The target is a flavodoxin domain-containing protein from Eubacteriales.

Target sequence: MSTLILYSTKSGASQECAELLANKITDCVVCDIKNSTLKIESFDTIIIGSGVRMGKLYKPVISFIRENTTLLLSKQFAIYLCNAYPNTFQKVIEKNIPQELIKHSICIKSFGGKPPFTSPQNSDWIMKVNIDTFVNEVTHIV

Starting binder sequence: GLVYDPDKGAGEFDRIEEDEDGNLWYVFRMITKKGRQWDVEVSAELAPMPEEIDPQALLDYVFADPEDEDAEELEYAGIRARRL

Here is the predicted structure of the unmutated complex.
């Protein structure tokens, strides 16, 4: 089964997570969503990753979802967020993703994040358990 | 004082306020790239001191999308912005 991961990032967090997923998923291609010329029709599974800013997914992701909703509904589909505010996860999903894609999705997870406006703190922001769970759910489809 | 640059805007920490529930907010004065003045309040729960918050990075985070400046108010996760 072929998998495409499309990410949008400002800080590199979503890209870092996409590369971690690709190390755990066989037959996987990773691409920045802004630079993608790939035909998504040729992949069995589509994973979209985005950071979150002021409760919004990044515009390239929003535009891609709106332009491709029907095609995504015909694919195995999953989304991850790099969201620094875990209490807002459900509201961000409901506000930014069409309900029919939410229902269709195999898995929607936050992988963690940290606000870019605070002074550097020595912290591991990645929610590695959520990455492992996401991989298991995406790769155990029958 | 704020040093306004139309390519970046301007921002600085102004004061700490306490709301009716006793919660503390760090208030930043902002001028956006379009020249609009805002108060941006950040919950003290997000940082131990206001000096931990970079005003330029906060401005860039809140107003990265030019359409956000057209609102009167913005709010998300311990950040509240109000146009003056």
């Amino acid at each position: 089964m072929s998998t495409l991961i499309l990410y949008s990032t400002k800080s590199g967090a979503s890209q870092e997570c996409a590369e971690l997923l690709a190390n755990k998923i066989t037959d996987c291609v990773v691409c920045d969503i802004k630079n993608s010329t790939l035909k998504i029709e040729s992949f069995d599974t589509i994973i979209i990753g985005s950071g979150v800013r002021m409760g919004k997914l990044y515009k390239p992701v929003i535009s891609f979802i709106r332009e491709n909703t029907t095609l995504l509904l015909s694919k195995q589909f999953a989304i991850y967020l790099c969201n620094a505010y875990p209490n807002t996860f459900q509201k961000v999903i409901e506000k930014n993703i069409p309900q029919e894609l939410i229902k269709h999705s195999i898995c929607i997870k936050s992988f963690g994040g940290k606000p870019p406006f605070t002074s550097p703190q020595n912290s591991d922001w990645i929610m590695k358990v959520n990455i492992d769970t996401f991989v298991n759910e995406v790769t155990h489809i029958v | 004082g704020l040093v306004y640059d139309p390519d970046k805007g301007a921002g600085e920490f102004d004061r700490i306020e306490e709301d009716e529930d006793g919660n503390l907010w760090y208030v930043f004065r902002m001028i956006t790239k379009k020249g609009r003045q805002w108060d941006v309040e950040v919950s003290a729960e997000l940082a131990p001191m206001p000096e931990e918050i970079d005003p330029q990075a906060l401005l860039d985070y809140v107003f990265a999308d030019p359409e956000d400046e057209d609102a009167e108010e913005l709010e998300y996760a311990g950040i509240r912005a109000r146009r003056l």

All structures and binding effects described here are computed predictions, not measurements.

Round 1 makes D65E, E67Q and D68H in the starting binder. D65 and D68 form salt bridges with target K59 and K56, respectively, and E67 grazes K59. The predicted grip on the target loosens sharply, and no reliable pose emerges. Removing negative charge near these lysines is a plausible cause, although the substitutions are not tested separately.

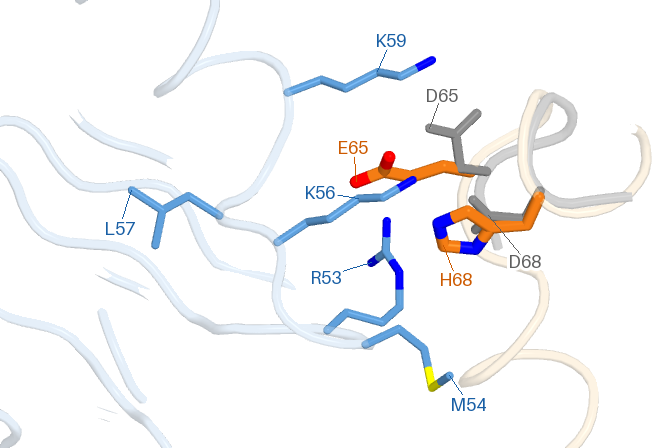
D65E and D68H, overlaid on the earlier pose near target K56 and K59, with old side chains gray, new ones orange and target residues blue. Here and below, any dashes link polar atoms that lie close in one sampled model; the text goes by what most predictions agree on, which may be fewer bonds.

Round 2 pairs Y61M with E75I. Binder Y61, in helix 1, packs against target R53, M54, P116 and F117 and hydrogen-bonds to the M54 backbone, while E75 only brushes M54. The binder bearing both is predicted to engage the target less tightly than the parent sequence, the best design so far. Its placement is uncertain, but losing the tyrosine's ring and hydroxyl probably contributes.

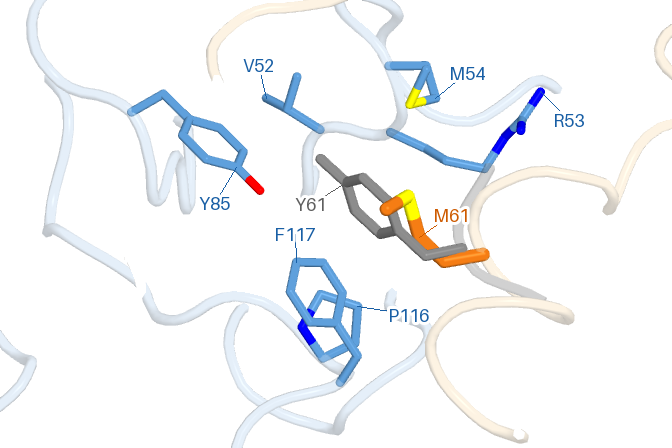
Y61M near target R53, M54, P116 and F117.

Round 3 tests A77V at a binder loop residue resting on target Y85. The variant loses predicted affinity. No dependable pose is found, though a branched side chain may crowd a site that fits alanine.

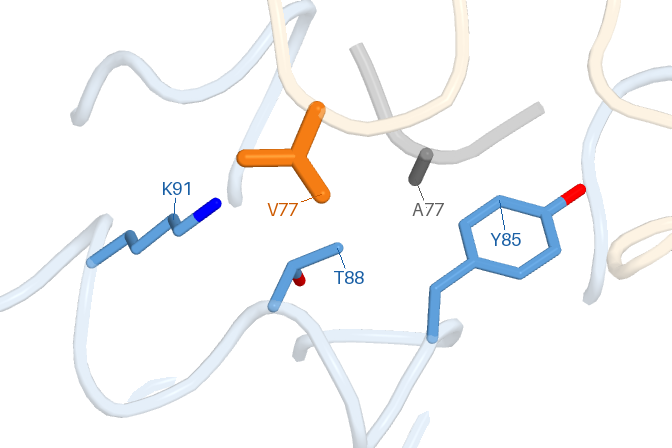
A77V near target Y85, T88 and K91.

Round 4 combines V42Q, E52D and D54Q. Binder V42 grazes target F117, and loop residues E52 and D54 form backbone hydrogen bonds with target S119 and F117, respectively. Under these substitutions, the modelled interface becomes much weaker. The binder cannot be placed with confidence, and the individual effects remain unresolved.

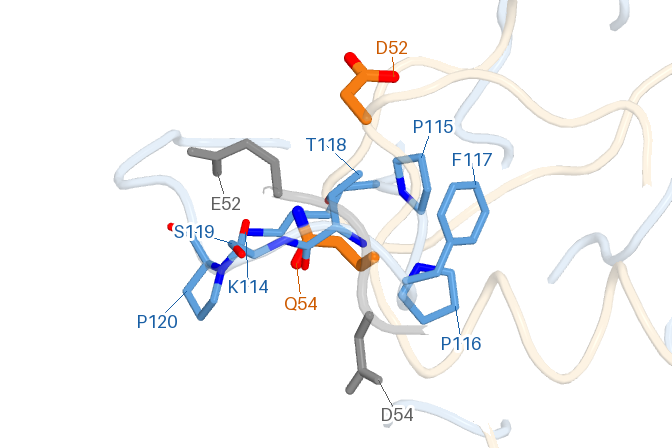
E52D and D54Q, overlaid on the earlier pose beside target F117, T118 and S119.

Round 5 introduces I53D, L58F and D68E. Binder I53 lightly contacts target F117, L58 packs against it, and D68 pairs with target K56. The computed result is much weaker binding, with no settled pose. Added charge or bulk beside the hydrophobic F117 ring could be responsible.

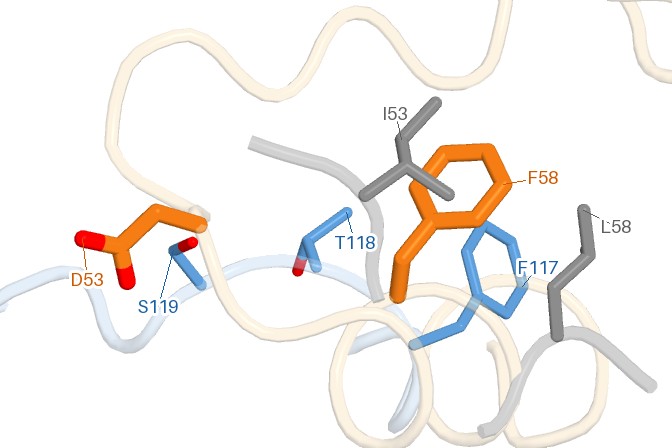
I53D and L58F, overlaid on the earlier pose near target F117.

Round 6 tests A64R in binder helix 1, where alanine packs against target R53. The variant's predicted grip loosens greatly. No reliable pose results, plausibly because target R53 and nearby K10 repel another positive charge.

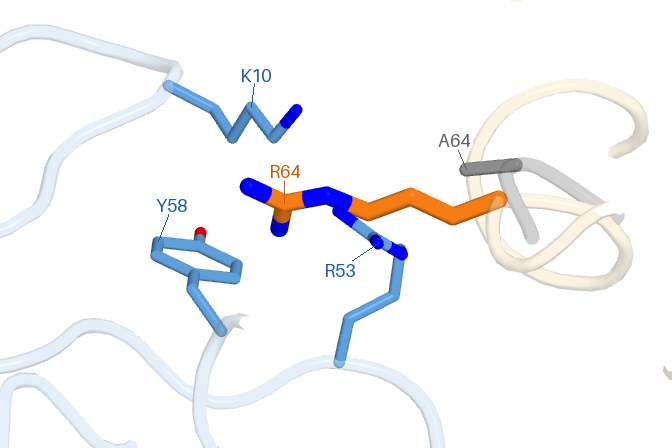
A64R, overlaid on the earlier pose near target K10 and R53.

Round 7 pairs D54F with A57T. Binder D54 hydrogen-bonds to target F117 through its backbone, and A57 packs against the same residue. This binder is predicted to engage the target about as tightly as the parent sequence, which is retained. Binder F54 keeps the backbone bond and packs on target F117, T118 and S119, while T57 also reaches target P116. Loss of binder Y61's hydrogen bond to target M54 may offset this packing.

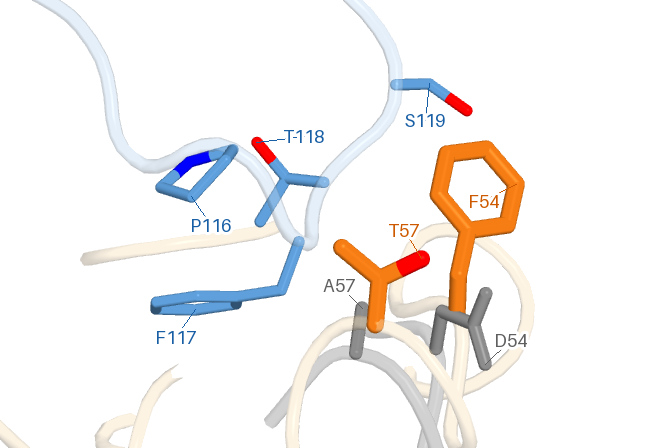
D54F and A57T beside target P116, F117, T118 and S119.

Round 8 tests A64D, again replacing the alanine against target R53. The variant gains considerable predicted affinity and becomes the parent sequence. D64 packs against and forms salt bridges with target K10 and R53. Elsewhere, binder V42 now packs on target F117, and binder D65 pairs with target K56. Charge complementarity likely explains the opposite effects of aspartate and arginine here.

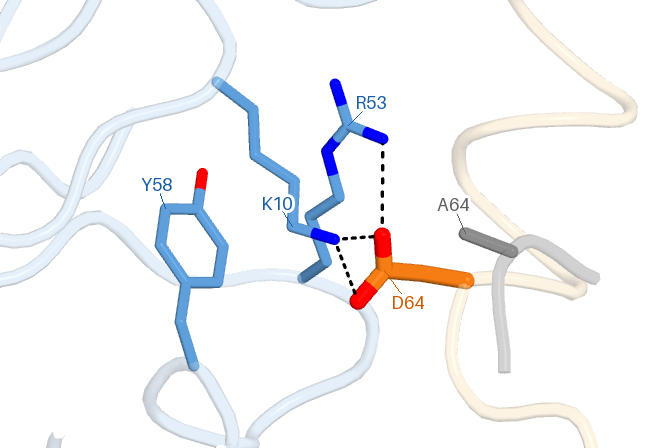
A64D near target K10, R53 and Y58.

Round 9 combines L46I and E67I. Binder L46 packs on target Y85, and E67 now forms a salt bridge with target K59. Under this pair, the modelled interface becomes weaker. I46 still meets Y85, but I67 makes no stable contact. Binder D65 gains a bridge to target K10, while binder V42 and I53 lose packing on target F117, as does D64 on target R53. These scattered losses may matter more than the missing K59 bridge.

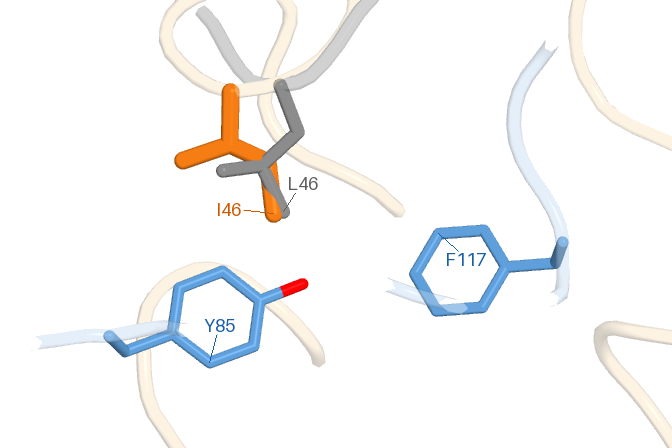
L46I near target Y85 and F117.

Round 10 tests Y61V, replacing the tyrosine that spans target R53, M54, P116 and F117. Computed binding is much weaker. Valine retains the other contacts but loses both the packing and the hydrogen bond with M54, and binder V42 loses its packing on F117. The short side chain apparently cannot fill this site.

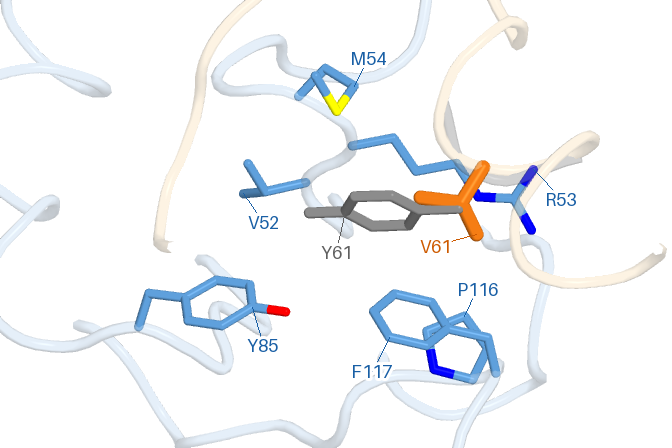
Y61V near target R53, M54, P116 and F117.

Round 11 introduces E41S, E45S and E52N. Binder E41 and E45 make no lasting target contact, and E52 bonds backbone to backbone with target S119. The predicted grip tightens, and all three substitutions enter the parent sequence. N52 keeps that bond and adds hydrogen bonding with S119, while the new serines stay clear of the target and binder V42 and I53 lose packing on target F117. The amide may account for the gain, but its effect is not isolated.

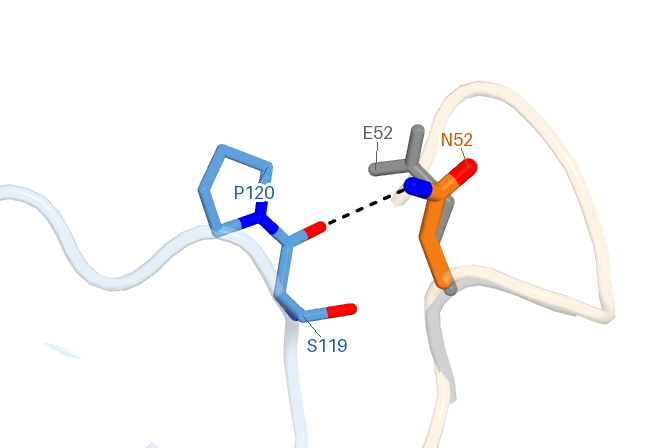
E52N beside target S119 and P120.

Round 12 pairs D54F with Y61W. Binder D54 bonds to the backbone of target F117, and Y61 packs on target R53, M54, P116 and F117. The binder bearing both is expected to engage the target less tightly than the parent sequence. W61 touches the same residues, and F54 keeps the backbone bond while adding packing on target T118 and S119. The contacts do not explain the decline.

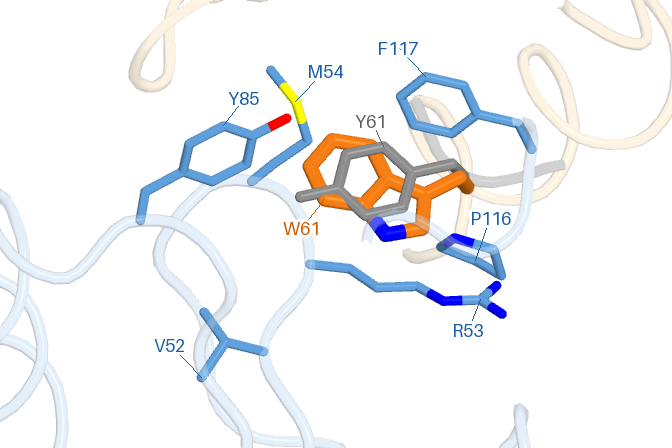
Y61W near target R53, M54, P116 and F117.

Round 13 tests L58Y, where binder leucine packs against target F117. The variant loses much of its predicted affinity and has no dependable pose. Together with the L58F-containing variant, this suggests too little room for an aromatic ring.

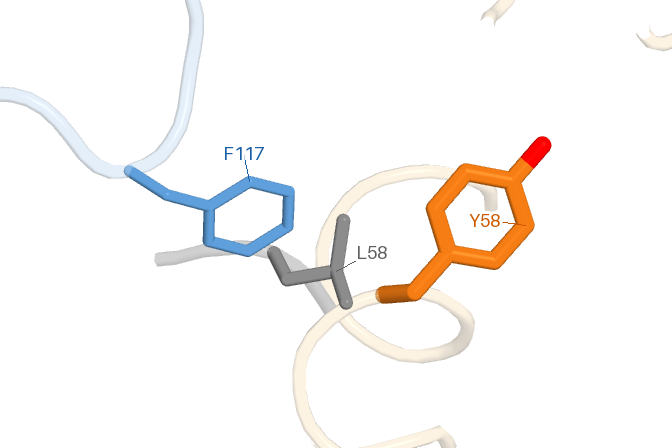
L58Y beside target F117.

Round 14 combines V3E and L59I, at binder positions with no persistent target contact. Under these substitutions, the modelled interface becomes stronger, and both join the parent sequence. Neither new residue contacts the target, but binder V42 regains packing on target F117, and binder Y61 recovers its hydrogen bond to target M54. The effect is presumably indirect.

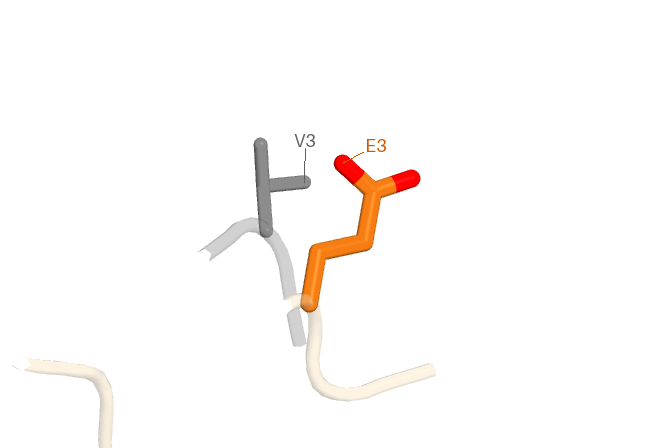
V3E, with no target residue close enough to be drawn.

Round 15 tests E67R in binder helix 2, where glutamate now only grazes target K59. Computed binding is essentially unaltered, and the parent sequence stands. R67 brings positive charge close to K59, and binder D65 loses its bridge to that lysine. This peripheral position appears to tolerate the charge reversal.

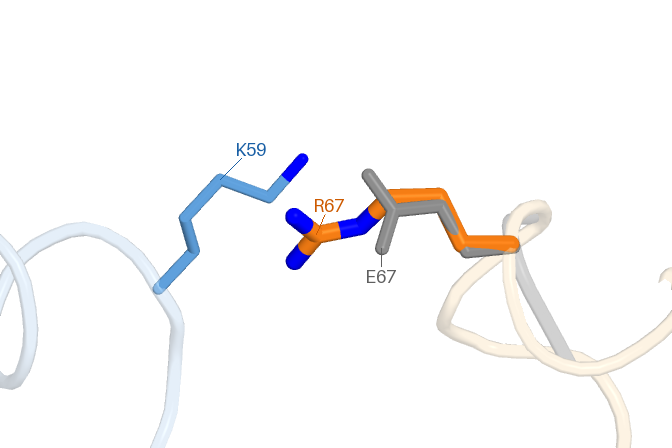
E67R near target K59.

Round 16 tests Y76F in binder strand 4. The tyrosine packs on target M54, G55, Y85 and T88 and hydrogen-bonds to target N83 and T88. The variant's predicted grip loosens sharply. Phenylalanine loses those bonds and the Y85 contact, meeting target K91 and V92 instead. Binder V62 loses packing on M54, and binder D65 and D68 lose their bridges to target K56, although binder I53 gains packing on target F117. The hydroxyl probably anchors the ring and positions the surrounding interface.

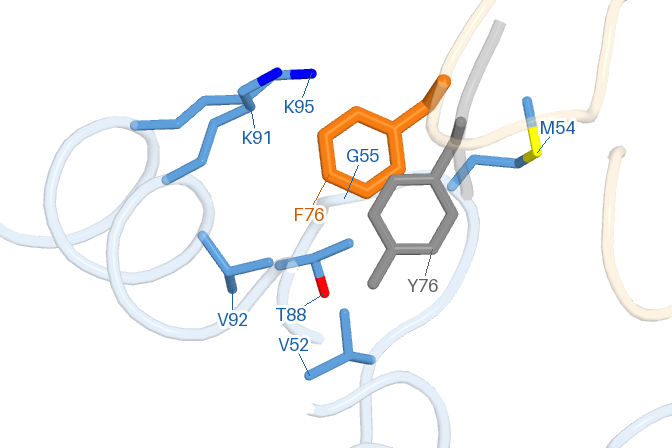
Y76F near target M54, G55, T88, K91 and V92.

Round 17 tests V62M, where binder valine packs against target M54. This binder is predicted to engage the target less tightly than the parent sequence. Methionine keeps the contact and binder N52 gains a hydrogen bond to target S119, but binder I79 loses its packing on M54. The longer side chain may crowd it out.

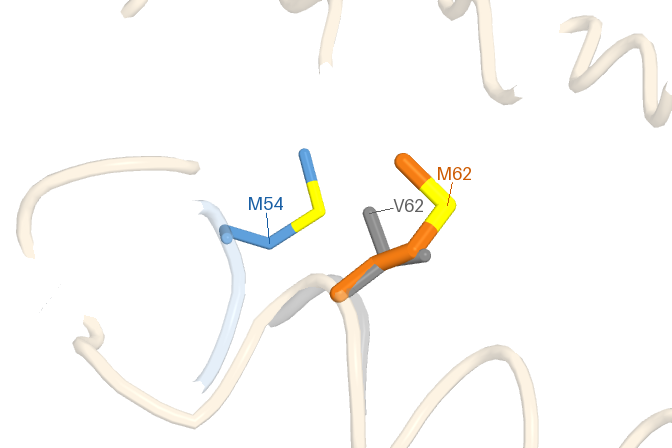
V62M beside target M54.

Round 18 pairs Y61E with D65S. Binder Y61 spans target R53, M54, P116 and F117, and D65 forms salt bridges with target K56 and K59. The variant loses substantial predicted affinity. E61 bridges to R53 but no longer reaches M54, and S65 barely meets K59. Binder D64 also loses packing on target K10, while binder L46 gains it on F117. The new contacts apparently cannot offset the combined losses.

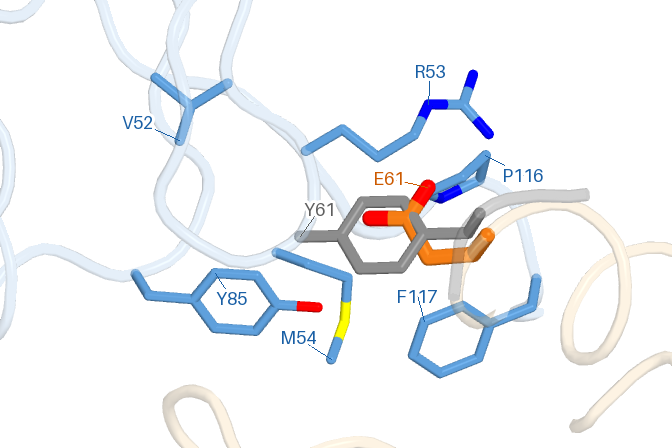
Y61E near target R53, M54, P116 and F117.

The best design comes from round 14 and carries V3E, E41S, E45S, E52N, L59I and A64D. It has a confidently modelled interface and far stronger predicted binding than the starting binder.

Final binder sequence: GLEYDPDKGAGEFDRIEEDEDGNLWYVFRMITKKGRQWDVSVSASLAPMPENIDPQALIDYVFDDPEDEDAEELEYAGIRARRL

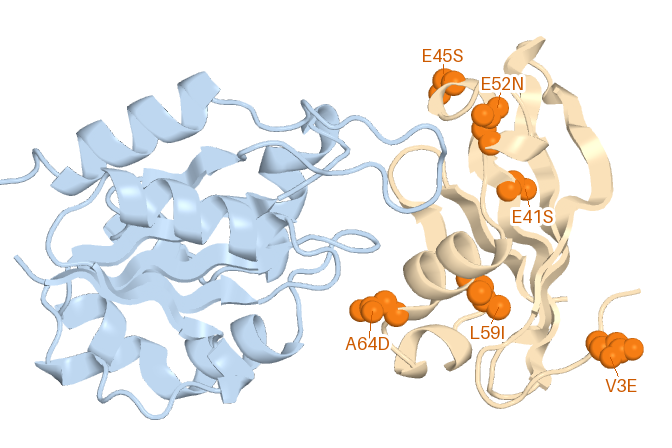
The final complex, with the target pale blue, the binder pale orange and side chains that differ from the start as orange spheres.

The predictions favor a binder anchored by tyrosines: Y61 across target R53, M54, P116 and F117, and Y76 with its hydroxyl bonded to target N83 and T88. Aliphatic binder residues surround them, with V42, A57, L58 and I79 on target F117, V62 and I79 on M54, and L46 and A77 on Y85. The target's basic patch suits acidic side chains, above all binder D64 against K10 and R53, supported by D65 and D68 near K56 and K59. Binder N52 and D54 hydrogen-bond along the target loop at S119 and F117. The predictions argue against replacing either tyrosine, placing positive charge at binder position 64, or enlarging the side chains at 58, 62 and 77.